A site that mixes exposed hydrocarbon with charges of both signs poses a double problem: a binder must cover the nonpolar side chains while leaving the charged ones with water or a suitable partner. The DUF3781 domain-containing protein from the Terrabacteria group presented such a site to a 113-residue nanobody. All structures and binding outcomes described here were computed, and none was measured.

Target sequence: MKKLIENLDKLHTTELGKIRILRNLEIENTDVVGYCKTIIKDPLSTITEKGKNFYISKADITLTVNKHSYTIITAHKKK

Starting nanobody: DVQLQASGGGSVQAGGSLRLSCVASQNLSSDYVLGWYRQVPGSQRERVALILDKVTEYAGSVEGRFTISRDNAKNSIYLQMNNLKPEDSAVYYCRAIDKRSYWGQGTQVTVSS

Folding the sequences together gives this model.
């Protein structure tokens, strides 16, 4: 978790990831990476490291970030 | 502010096709996420299709039947709707997203059995 927070400037996604994150989290602008950073920085978020990924949970939102590349792999909202 | 004008709605028999158009008041760069949504009275507005540059995403209910596209020279977004079903009847809205979200007015699509 500390390693992820210290490396947030490396957080990124692909064009496909951008459209999927925007879709899944219902975001109102295209700065989906910026939105994900606010989730990761939130003191109420839980960050765990398992296998190749960080897993971030806040309320009904779950993010998966590759711990090596800092690529946002998935983002979704429990309905 | 981006202003969007949707058109191309109408009445069609099931199995038919329609093409929706949406013209923007200014150039829509490849950084915009563009989309089509639809709404029936009493329901939430439903995402139909999104496009970012060349990458597209579709609702499962329309995949294989609808195609979103853009023409940057004409500041336009299109939705080709094939094999239409009565369940596709709705008001369709175009959307452009950059630093904020912009919506067009709706165009009615009515599909008869």

Numbering ran sequentially along each chain, without an antibody scheme. The helical part of the target site placed L16, I19 and L22 among the charged E15, K18 and R23, and a loop supplied I27, E28, N29 and T30. The nanobody's CDR2 lay against the helix, and its CDR3 met the loop. Each variant was made from the best design so far, called the template.

## Variant 1: R95Y/S101I

The predicted effect of R95Y/S101I on affinity was severely detrimental. In the template, CDR3 residue R95 formed a salt bridge with target E28, which binder S101 only grazed. The variant could not be placed reliably on the target. Loss of the bridge was a plausible cause, although the two swaps were confounded.

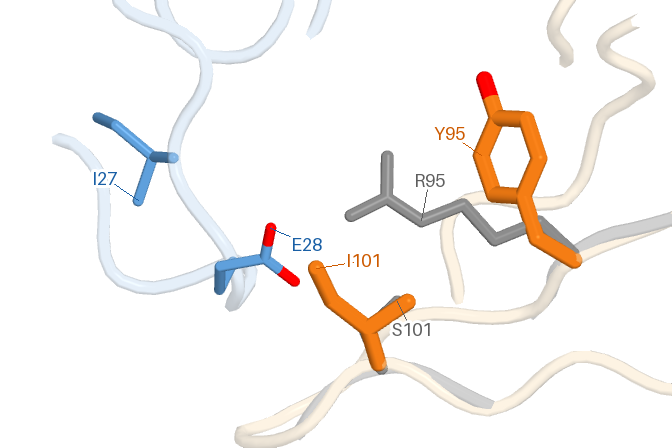
R95Y/S101I laid onto the template's pose near target I27 and E28, with old side chains gray, new ones orange and target residues blue. Each close-up shows one of several predicted models, with close polar atoms joined by dashes; the text counts only contacts that most of the models share.

## Variant 2: D98A

With D98A, computed affinity was maintained. Both aspartate and alanine at this CDR3 position made backbone hydrogen bonds with target T30, suggesting that the carboxylate was dispensable. The template kept D98.

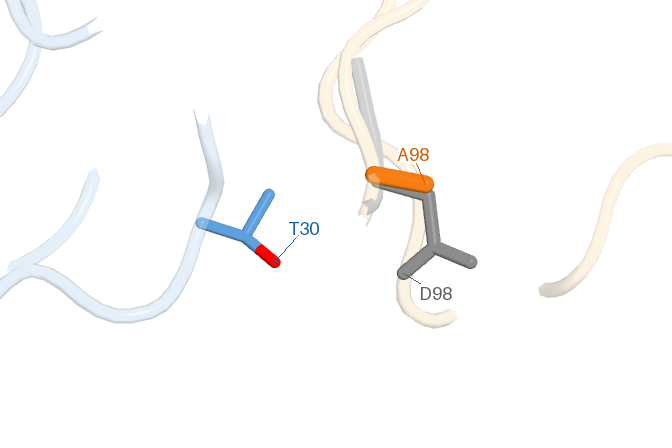
D98A beside target T30.

## Variant 3: R95Y

The binder with R95Y alone was predicted to fall far short of the template. Tyrosine could not supply arginine's positive charge to target E28, and again no dependable pose emerged. This swap was therefore sufficient for a large loss without S101I, and R95 stayed.

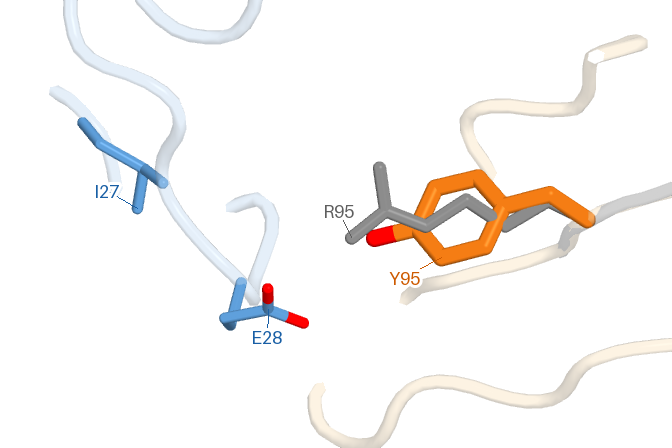
R95Y laid onto the template's pose near target I27 and E28.

## Variant 4: D98K

D98K was expected to strengthen binding, and it entered the template. Lysine preserved the backbone hydrogen bonds with target T30 and found no new partner, so the contacts did not explain the gain.

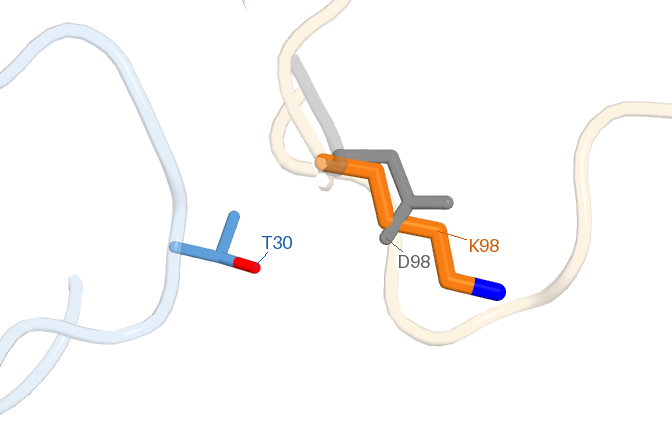
D98K beside target T30.

## Variant 5: D31N/I97F

The D31N/I97F variant showed much weaker modelled binding than the template and was dropped. Binder I97 had nestled against target L22, N29 and T30, whereas D31 in CDR1 only brushed T30. The variant had no well-defined pose. A phenyl ring may have been too large for that niche, but the swaps were not separated.

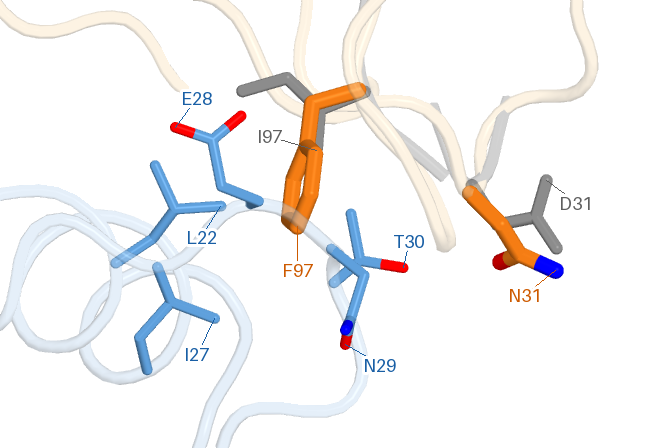
D31N/I97F laid onto the template's pose near target L22, I27, E28, N29 and T30.

## Variant 6: E57D

The effect of E57D on predicted affinity was beneficial, and the swap was carried forward. In CDR2, glutamate had rested against target I19 and R23 and formed a salt bridge with the latter. Aspartate kept the bridge and the I19 contact but no longer packed against R23. Being one methylene shorter, it perhaps paired the charges at a smaller cost in flexibility.

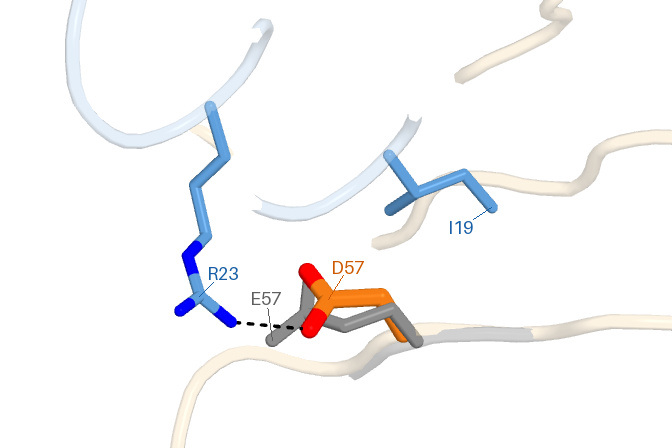
E57D beside target I19 and R23.

## Variant 7: D31Y/L50Y/I51V/R95K

With D31Y/L50Y/I51V/R95K, computed affinity worsened sharply, and the template stood. Binder L50 had covered target I19 and binder R95 had paired with target E28, while the other two positions were marginal contacts. No reliable complex was obtained. Tyrosine might have crowded the helix, or lysine might have lacked arginine's reach, but neither explanation was isolated.

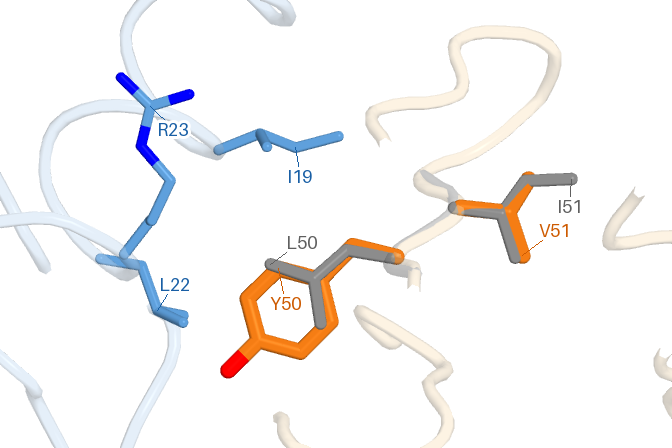
L50Y/I51V laid onto the template's pose near target I19, L22 and R23.

## Variant 8: L52F/K98A

The binder with L52F/K98A was predicted to underperform the template by a wide margin and was set aside. Binder L52 had lain across target E15, K18 and I19, and binder K98 had made backbone hydrogen bonds with target T30. With the variant's placement uncertain, the contacts could not assign the loss to either swap.

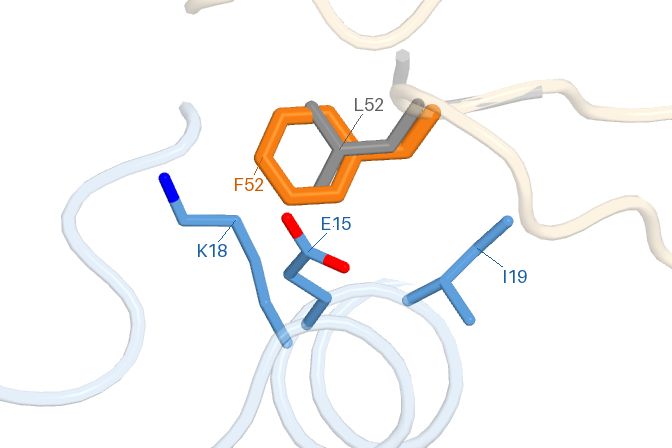
L52F beside target E15, K18 and I19.

## Variant 9: L52V

L52V was expected to weaken binding greatly and was not retained. Valine still touched target I19 but lost E15 and K18, and binder S101 lost its packing against target E28. The shorter side chain probably could not span this face of the helix, where even charged residues offered hydrocarbon stems to cover.

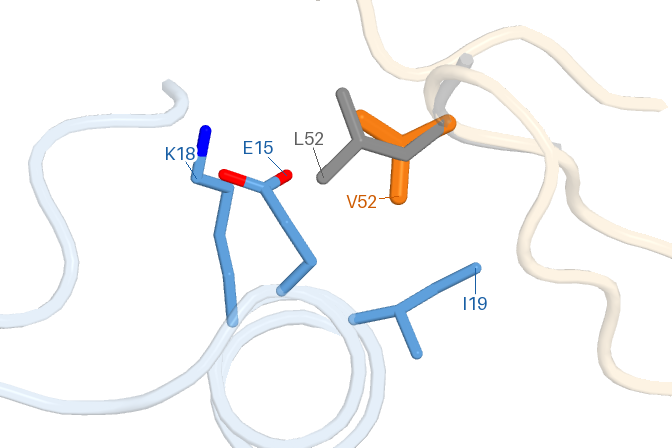
L52V beside target E15, K18 and I19.

## Variant 10: D53N/K98L

The D53N/K98L variant showed stronger modelled binding than the template and replaced it. Binder D53 had held a negative charge close to target E15; neutral asparagine instead lay against that glutamate and hydrogen-bonded to it. Binder L98 kept the backbone bonds with target T30, while binder S101 lost packing against target E28. Relief of repulsion was an attractive explanation, though either swap could have contributed.

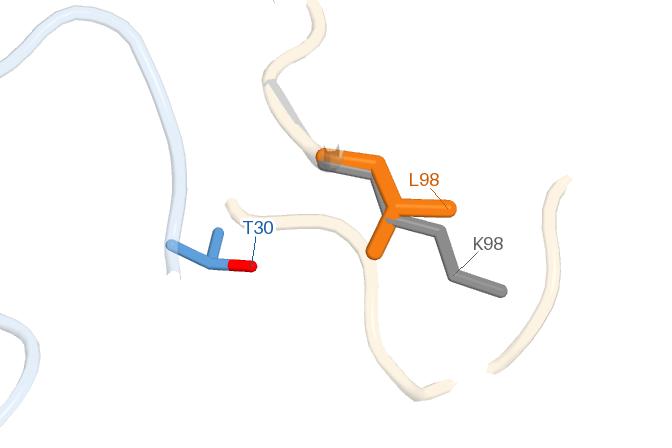
K98L beside target T30.

## Variant 11: R95K/I97N/L98S/R100F

The predicted effect of R95K/I97N/L98S/R100F was strongly detrimental, leaving the template unchanged. These CDR3 positions had provided, respectively, the bridge to target E28, packing against L22, N29 and T30, backbone bonds with T30, and glancing contact with E28 and N29. No convincing pose remained. Altering both the bridging residue and a nonpolar contact may have undone the hold on the loop.

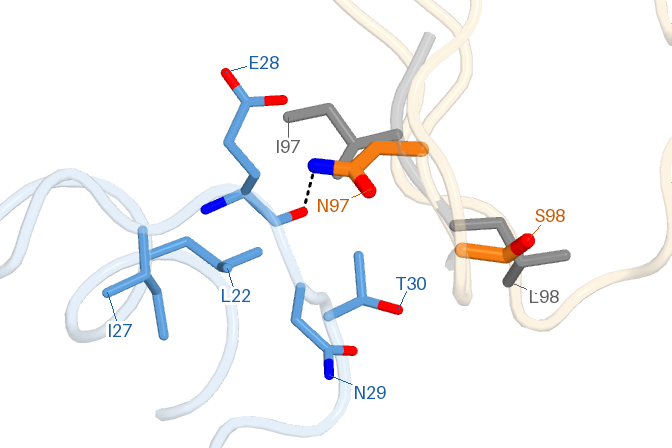
I97N/L98S beside target L22, I27, E28, N29 and T30.

## Variant 12: Y32W/L52F/I97V/L98A

With Y32W/L52F/I97V/L98A, computed affinity improved, and all four swaps entered the template. Binder F52 still covered target E15, K18 and I19, and binder V97 still met target L22, N29 and T30. Binder A98 retained only the backbone-to-backbone bond with T30.

In CDR1, W32 grazed target T30, where tyrosine had made no steady contact. Its neighbour D31 gained backbone hydrogen bonds to target K18 and T30, and binder V33 exchanged T30 for K18, suggesting that CDR1 had settled differently. F52 and A98 had fared badly together in variant 8, so their effect apparently depended on the surrounding residues.

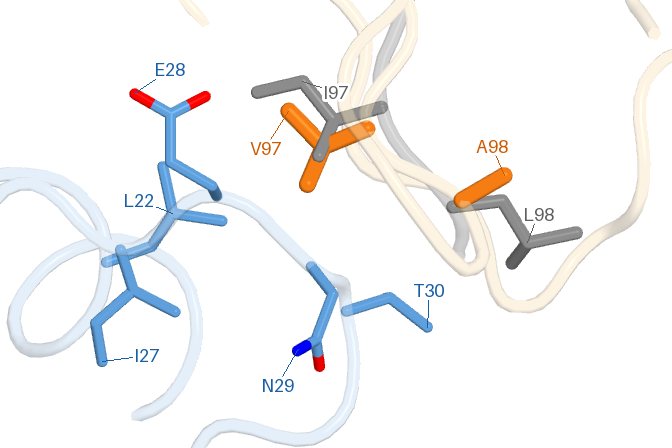
I97V/L98A beside target L22, I27, E28, N29 and T30.

## Variant 13: V97Q

The binder with V97Q fell far below the template in predicted affinity, and valine stayed. Glutamine traded packing against target L22, N29 and T30 for hydrogen bonds to the backbone of I27 and E28. Binder R95 lost both its bond to the I27 backbone and its E28 salt bridge, while binder S101 rearranged its contacts with E28. The new polar bonds seemingly displaced more valuable interactions.

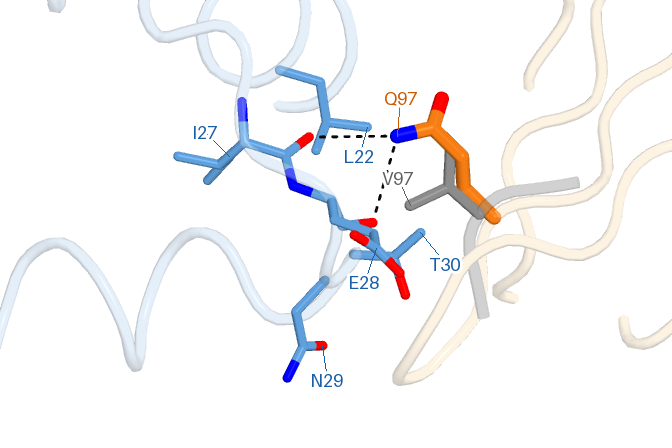
V97Q beside target L22, I27, E28, N29 and T30.

## Variant 14: D31E

D31E was expected to leave binding about unchanged and was not adopted. Glutamate kept the backbone hydrogen bonds to target K18 and T30 but lost aspartate's salt bridge with K18, which suggested that this bridge contributed little.

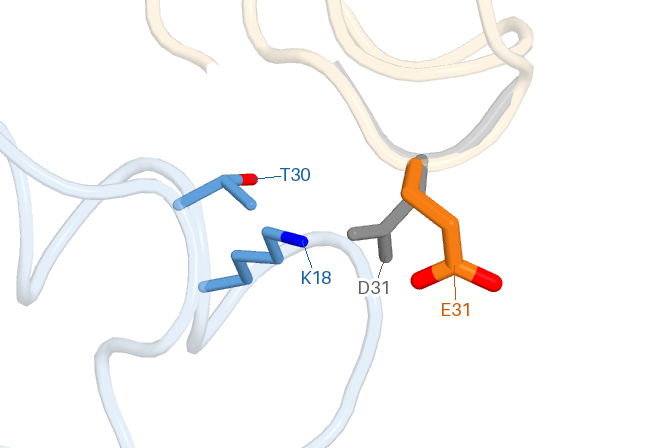
D31E beside target K18 and T30.

## Variant 15: N53D/T56W

The N53D/T56W variant showed far weaker modelled binding than the template and was discarded. The nanobody adopted a different pose, in which its residue 53 left target E15 for a salt bridge with R23. Binder W56 skimmed target I19 and L22, where threonine had skimmed only I19. Renewed repulsion from E15 may have prompted the shift, although tryptophan's bulk could also have done so.

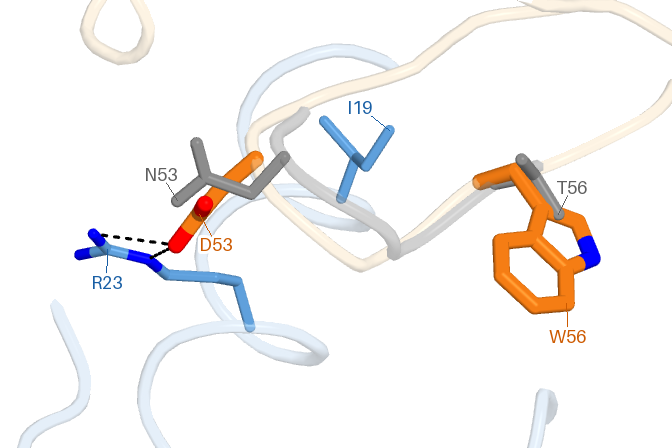
N53D/T56W near target I19 and R23, with the old binder laid onto the new pose.

## Variant 16: I51L/S101A

No appreciable effect on affinity was predicted for I51L/S101A, and the template was kept. Binder position 51 remained at the fringe of target I19. Binder A101 lost serine's additional hydrogen bonds to target E28 but kept the backbone-to-backbone one, and both it and V97 now packed against E28. Binder R95 lost its bond to the target I27 backbone. The added packing may have offset these losses.

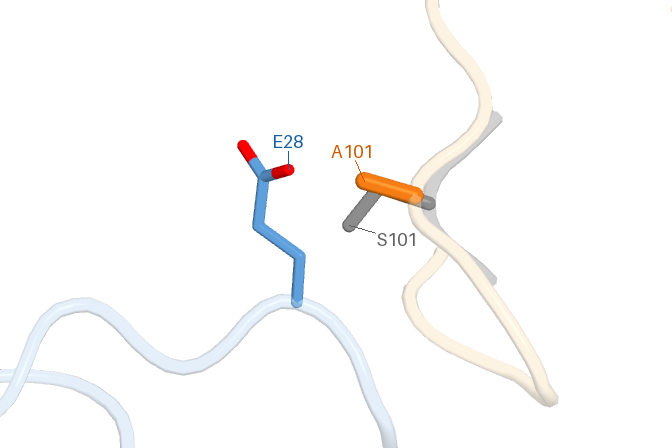
S101A beside target E28.

## The resulting design

The best design was variant 12, which differed from the start by Y32W/L52F/D53N/E57D/I97V/D98A. Its predicted binding was far better than the starting nanobody's, and its interface was modelled with confidence.

Final sequence: DVQLQASGGGSVQAGGSLRLSCVASQNLSSDWVLGWYRQVPGSQRERVALIFNKVTDYAGSVEGRFTISRDNAKNSIYLQMNNLKPEDSAVYYCRAVAKRSYWGQGTQVTVSS

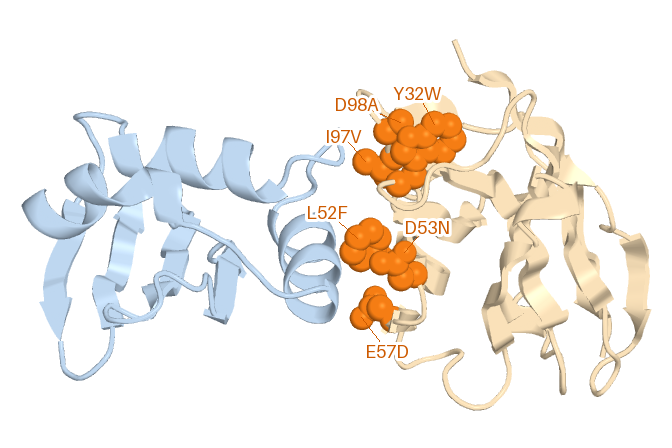
The whole final complex, with the target pale blue, the binder pale orange and side chains that differ from the start as orange spheres.

## What the site favored

Along the target helix, the predictions favored a nonpolar cover with matched polar edges. Binder V33, L50, F52 and V55 supplied the cover, and position 52 needed more reach than valine offered: leucine or, in a suitable context, phenylalanine. At the edges, the favored design placed neutral N53 against target E15 and the short acid D57 against target R23.

At the target loop, the predictions favored arginine at binder position 95, paired with target E28, and a compact aliphatic residue at 97. Binder positions 31, 98 and 101 bonded largely through the backbone and tolerated some substitution. The swaps to avoid were R95Y, L52V and V97Q and, less certainly because they came with other swaps, lysine at 95, aromatic rings at 50 or 97, and an acid at 53.